Nanobody substitutions against the sulfur relay protein TusB/DsrH

Target, Pasteurellaceae TusB/DsrH (possibly a single domain of it): MLYTLSKAQYDKQELTTLLAQLQPTDALLLWQDGVLQAVKNPQLFTNRENVVALAQDLQARNLTTTVKTISLEQAVKLTEAFYPQMSL

Starting nanobody, numbered sequentially rather than by an antibody scheme: EVQLVESGGGLVQPGGSLRLSCAASGFLIEDRVVSWVRQAPGKGLEWIGRIVGGIIIQYNPSLKSLVTISRDNSKNTLYLQMNSLRAEDTATYYCATRKRVRRDPFDFDYWGQGTTVTVSS

Co-folded model of the target and the binder:
Amino acid sequence: MLYTLSKAQYDKQELTTLLAQLQPTDALLLWQDGVLQAVKNPQLFTNRENVVALAQDLQARNLTTTVKTISLEQAVKLTEAFYPQMSL
Amino acid sequence: EVQLVESGGGLVQPGGSLRLSCAASGFLIEDRVVSWVRQAPGKGLEWIGRIVGGIIIQYNPSLKSLVTISRDNSKNTLYLQMNSLRAEDTATYYCATRKRVRRDPFDFDYWGQGTTVTVSS
């Protein structure tokens, strides 16, 4: 399943619980205001290969991160390959 | 026509390393789910890992420390690097593909013919 984070604020415990529940075949996309989570809580995403952030949304907010970034074209391909998706 | 051709198998000593190749034709790797699967003699299929949308690489947790999946877009080729090989890694290695992620990790539209790896002294 592909999970997406789009909100600027999440409870840290809720994020920790989500990340603990990810299966090896799941993925997490940070986009829109959700890219803030990669900066606010960088320790939660360290060494997580199945977590990606949309580069254009980071750039629009002048944010940098060590989380893997993807282009919009790549995000479209992921949303087409992963079905269904769940927005959190 | 969708085709997958594995190569790079052979005989290797314990502790050795091997890189397998999966050459794809008839589709672009970034447009599909492409997986590595293996089958040891007398055993069932074991999922090794996959690339989704050409970007997200995912591994079987029990194999993650032993293997690395990568690709070369200019050659439309997926790779499986295996290190510190052991006798239990003796198997036929397949790549397989499907358009979308499925619940069944072995539900693929197309399979390669496989390449055989033998780990023996």

All structures and binding effects here are computed, not measured.

Round 1. What does D31→G do to the binder, whose D31 in CDR1 forms a salt bridge with target K77? Result: It scores below the starting design, and no reliable complex emerges. Losing the aspartate's pairing with the lysine is the likely cost.

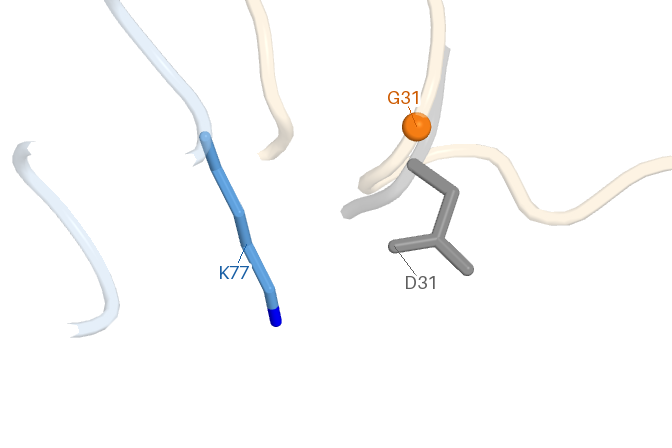
D31→G beside target K77, with the old side chain gray, the new one orange and target residues blue. Each close-up shows one of several predicted models, with close polar atoms joined by dashes; some don't hold up in repeat predictions, and the text doesn't count them.

Round 2. What about Q58→N with K99→L? In CDR2, Q58 rests against target T25 and hydrogen-bonds to the D26 backbone; in CDR3, K99 grazes target A81. Result: The pair is computed to be unfavorable. The binder's placement is uncertain, and neither substitution can be blamed alone.

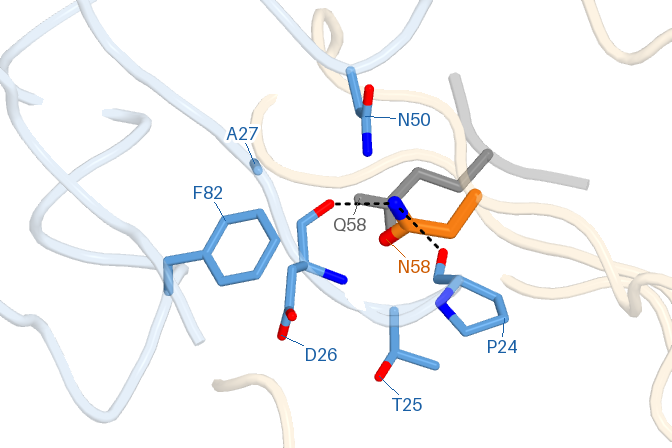
Q58→N near target P24, T25 and D26.

Round 3. How do G53→L and I56→R fare in CDR2? G53 just reaches target L78, while I56 nestles among target A27, N50, V52 and L78. Result: They underperform in silico, without a dependable structure. A long, charged arginine may suit this largely nonpolar patch poorly, though the leucine could also contribute.

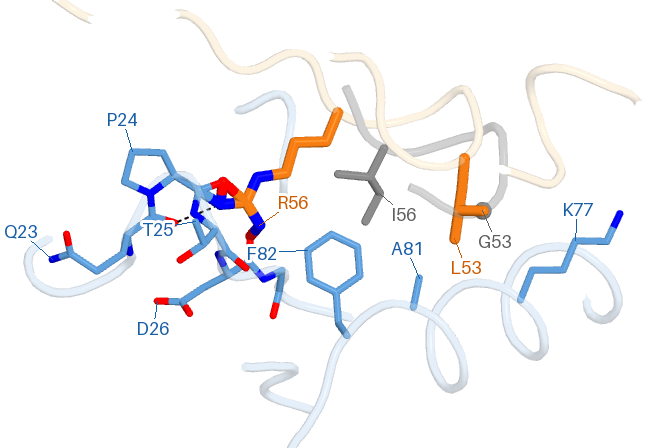
I56→R and G53→L with target A27, K77, A81 and F82.

Round 4. What if D31→Y replaces the salt bridge partner of target K77, and R100→I changes a CDR3 residue skimming target E80, A81 and Y83? Result: This variant scores below the start. Its geometry is unresolved, but tyrosine cannot supply the aspartate's charge, which may matter.

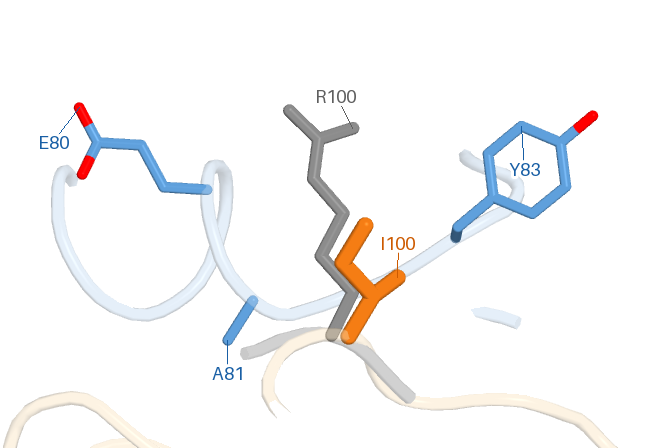
R100→I near target E80, A81 and Y83.

Round 5. What follows from I55→W, where I55 lies against target Q74 and L78 and its backbone hydrogen-bonds to K68? Result: The substitution is predicted to destabilize the complex. No trustworthy arrangement is found; tryptophan is plausibly too bulky here.

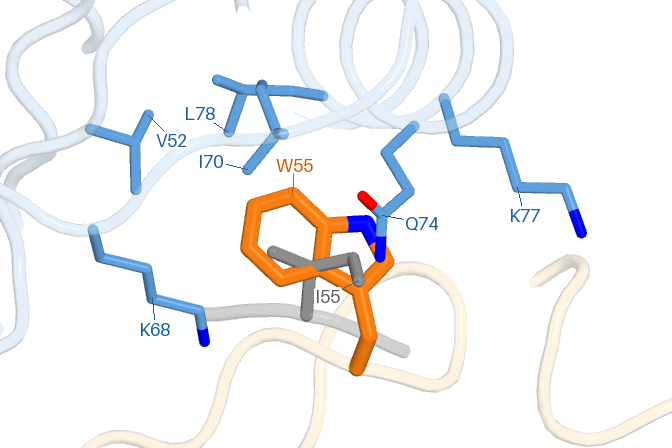
I55→W among target K68, I70, Q74 and L78.

Round 6. How does D31→E, a longer acid opposite target K77, compare? Result: It underperforms the start in silico, leaving the binding mode unclear. Since the charge is unchanged, the aspartate's particular reach seems to matter.

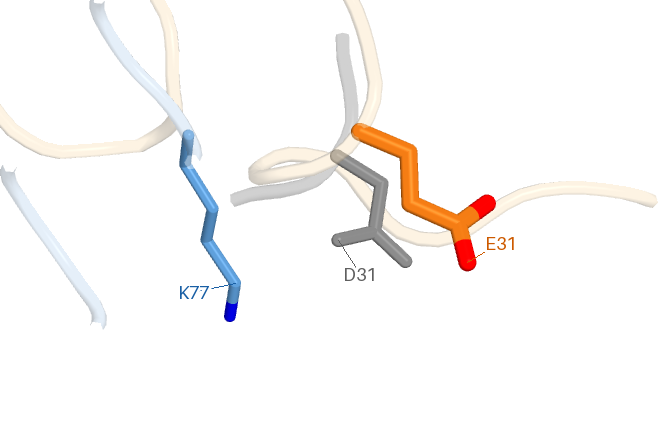
D31→E beside target K77.

Round 7. What happens when D31→Y accompanies R100→D? The original residues pair with target K77 and brush target E80, A81 and Y83, respectively. Result: The combination is computed to be unfavorable, with no convincing placement. Removing the salt bridge or adding an acid near target E80 could each be responsible.

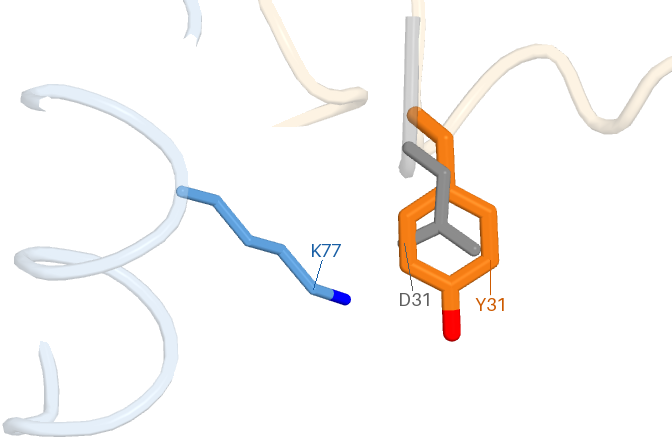
D31→Y beside target K77.

Round 8. What does Y59→L do at a CDR2 position in faint contact with target P24 and E49? Result: It scores below the start and yields no reliable structure. Those marginal contacts do not explain the drop.

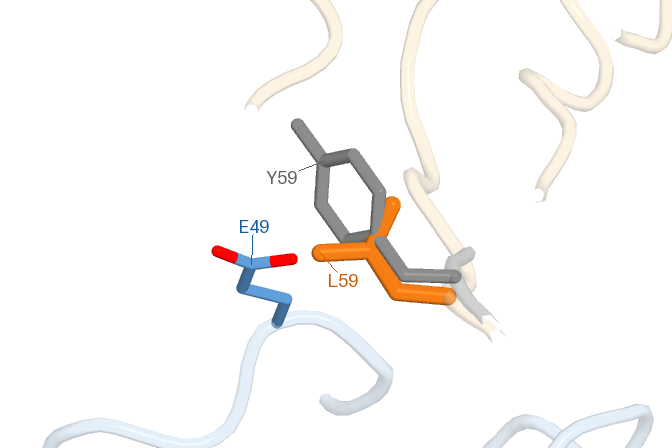
Y59→L near target E49.

Round 9. What about F106→L, at a CDR3 residue with no consistent target contact? Result: It outperforms the start in silico and is carried forward. Leucine makes no lasting contact either, so the interface offers no explanation.

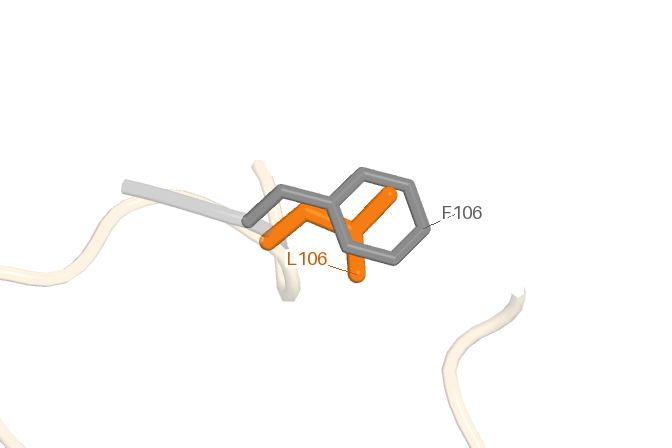
F106→L, with no target residue close enough to draw.

Round 10. What do G53→V and I55→V do together? G53 grazes target K77 and L78; I55 meets target I70, Q74 and L78 and bonds through its backbone to K68. Result: They are predicted to stabilize the complex, and both join the best design so far. V53 settles against target K77, L78 and A81, while V55 keeps the isoleucine's contacts. Binder K64 gains a salt bridge to target E49, and binder V101 meets target A81. Binder E30 and I56 draw back from target K77 and A27, respectively, and binder Q58 loses a hydrogen bond to the target T25 backbone. Valine may fill space that glycine leaves beside the target helix, although neither substitution is tested alone.

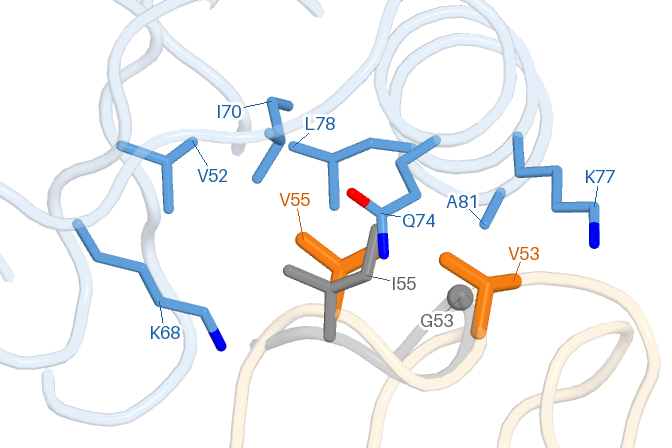
I55→V and G53→V with target K68, Q74, K77, L78 and A81.

Round 11. How do V55→Q and Q58→S fare? V55 contacts target K68, I70, Q74 and L78; Q58 lies against target T25 and N50 and bonds to the D26 backbone. Result: They score far below the best design so far. Q55 retains target K68 and Q74 but loses I70 and L78, and S58 trades the glutamine's contacts for a bond to the target P24 backbone. Reduced packing at both sites probably contributes.

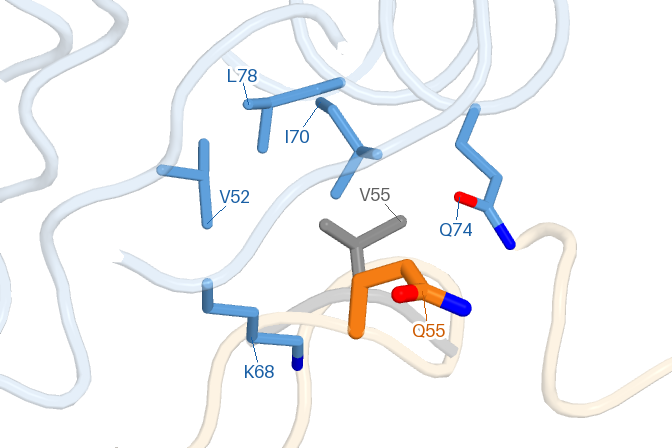
V55→Q among target K68, I70, Q74 and L78.

Round 12. What if Q58→D alone replaces the amide touching target T25, D26 and N50? Result: It is computed to be unfavorable. D58 merely brushes target P24, and binder V55 and V101 lose their packing against target L78 and A81. A negative charge may be unwelcome near the target's acidic D26.

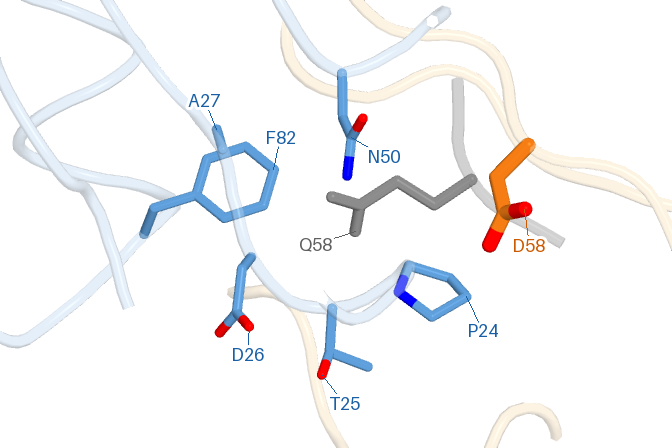
Q58→D near target P24, T25, D26 and N50.

Round 13. What comes of V55→I with Q58→T, where V55 contacts target K68, I70, Q74 and L78, and Q58 contacts target T25, D26 and N50? Result: The pair underperforms in silico. I55 keeps only target K68 and Q74, T58 instead touches and hydrogen-bonds to target P24, and binder W47 leaves target T25. Isoleucine reaches target I70 and L78 in an earlier design, so its fit may depend on its neighbors.

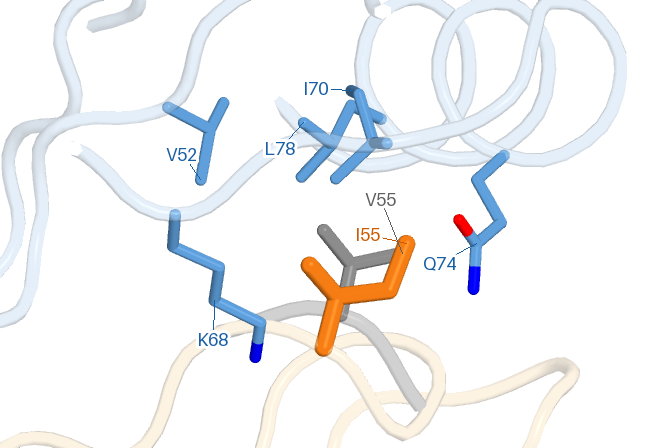
V55→I among target K68, I70, Q74 and L78.

Round 14. What about V53→Y and K99→M? V53 sits against target K77, L78 and A81, and K99 skims A81. Result: The variant scores about level with the best design so far and is not kept. Y53 exchanges target L78 for E80, and M99 has no persistent contact. Binder I56 gains target F82 while binder R100 loses packing against target A81, so gains and losses may cancel.

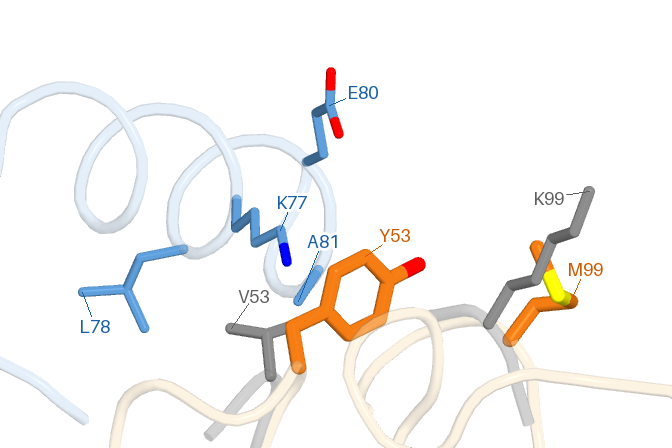
V53→Y and K99→M with target K77, L78, E80 and A81.

Round 15. What happens with I56→V and Q58→N? I56 touches target N50, V52 and L78, while Q58 engages target T25, D26 and N50. Result: The pair scores far above the best design so far and is carried forward. V56 fits against target A27, N50 and L78. N58 hydrogen-bonds to the target backbone at P24 and D26 and rests against P24 and T25. Target E49 loses its salt bridge to binder K64 but gains hydrogen bonds with binder Y59 and, backbone to backbone, I57. The shorter side chains may let CDR2 seat more closely. Q58→N also appears in round 2's unfavorable pair, so any benefit from it seems to depend on context.

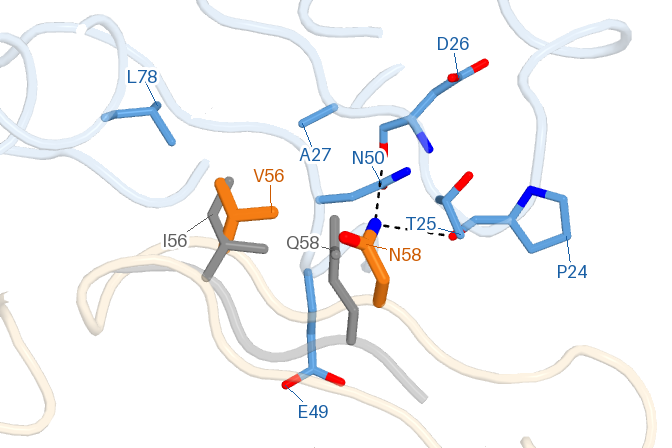
Q58→N and I56→V with target P24, D26, A27, E49 and L78.

Round 16. How do G54→Y and V55→L compare, given that G54 just reaches target K68 and V55 contacts target K68, I70, Q74 and L78? Result: They are predicted to destabilize the complex greatly, and no credible arrangement emerges. The loop may need glycine's flexibility, or leucine's different branching may fit poorly.

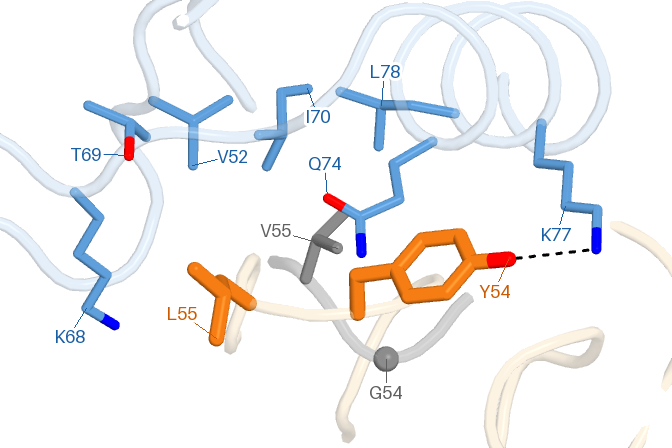
V55→L and G54→Y near target K68, I70, Q74 and L78.

Round 17. What do E30→Y and V52→W do, where binder E30 brushes target K77 and binder V52 leans on target F82? Result: They underperform by a wide margin in silico. Y30 lies against target K77, and W52 spreads over target A27, N50, V52, L78 and F82. The binder shifts: its W47 moves from target T25 to P24, and its V55 loses target K68 and I70. Tryptophan probably acts as a wedge, making new contacts at the expense of established ones, though its effect is not isolated.

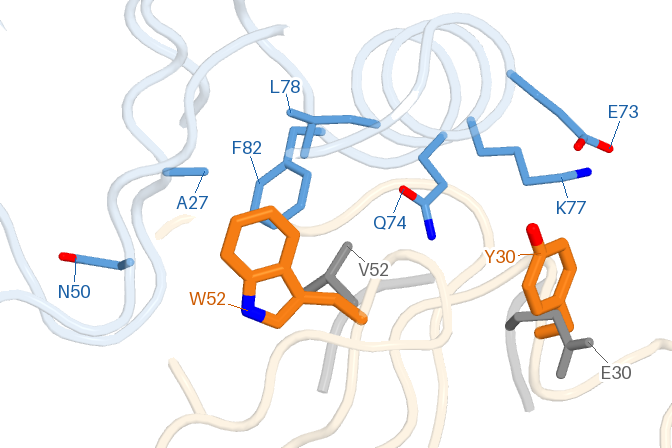
V52→W and E30→Y with target A27, N50, K77, L78 and F82.

Round 18. What if V53→Q accompanies Y59→W? V53 rests against target K77 and L78, and Y59 hydrogen-bonds to target E49. Result: This is computed to be strongly unfavorable, with the binder's position left uncertain. Losing the tyrosine hydroxyl or placing an amide beside target L78 could be the cause.

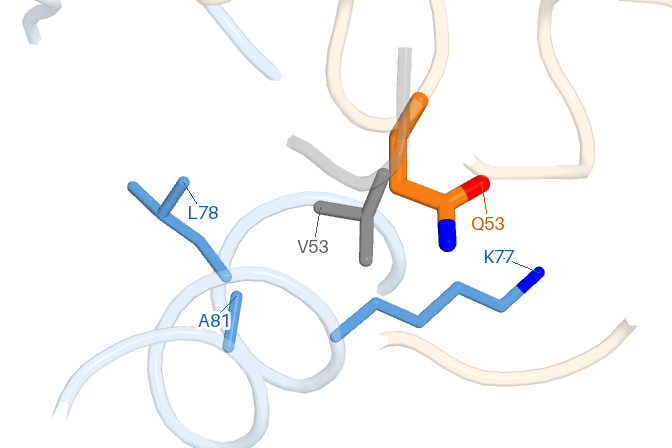
V53→Q near target K77, L78 and A81.

Round 19. How do N58→K and Y59→L fare, where N58 holds the target's P24–D26 loop and Y59 bonds to target E49? Result: They score far below the best design so far. K58 leaves the loop for a salt bridge with target E49, which L59 only grazes. Target T25 loses its contact with binder W47 and its hydrogen bond to binder R50, which bonds to target P24 instead. The new charge pair apparently cannot replace the original hydrogen bonds.

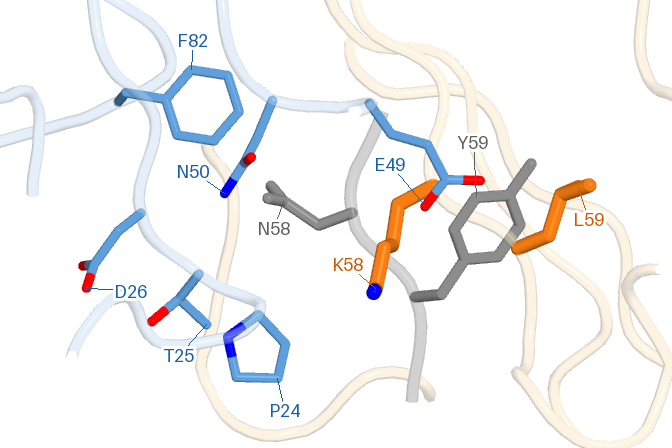
N58→K and Y59→L with target P24, T25, D26 and E49.

The best design overall comes from round 15, carries G53→V, I55→V, I56→V, Q58→N and F106→L, and scores far above the start, with a confidently predicted interface: EVQLVESGGGLVQPGGSLRLSCAASGFLIEDRVVSWVRQAPGKGLEWIGRIVVGVVINYNPSLKSLVTISRDNSKNTLYLQMNSLRAEDTATYYCATRKRVRRDPLDFDYWGQGTTVTVSS

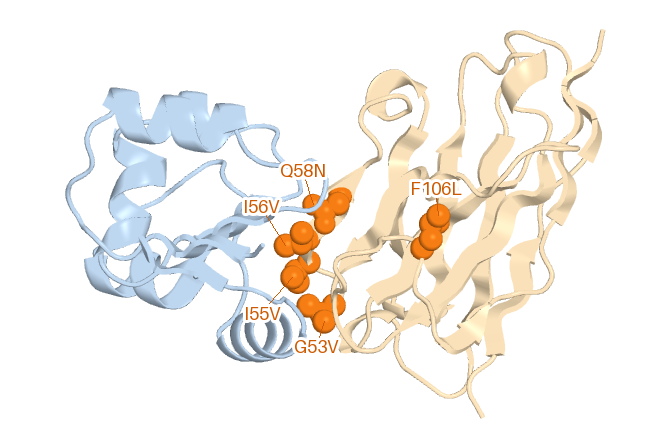
The final complex, with the target pale blue, the binder pale orange and side chains that differ from the start as orange spheres.

What does this target want from a binder? The predictions favor compact nonpolar side chains in CDR2: valines at 53, 55 and 56 around target L78, and at 52 against target F82. The target's loops suit neutral hydrogen-bonding partners, with binder N58 (alongside V56) and R50 meeting the P24–D26 backbone, and binder Y59 meeting E49. Framework W47 and P61 rest against target T25 and P24. The binder's backbone at 55, 57 and 101 bonds to target K68, E49 and A81, respectively, and aspartate at 31 is the preferred partner for target K77.

The predictions disfavor replacing binder D31, even with glutamate, as well as tryptophan at 55, aspartate at 58 and leucine at 59. Paired substitutions also suggest, less certainly, avoiding bulk at 52 and 54, glutamine at 53 and 55, positive charge at 56 and 58, and serine or threonine at 58.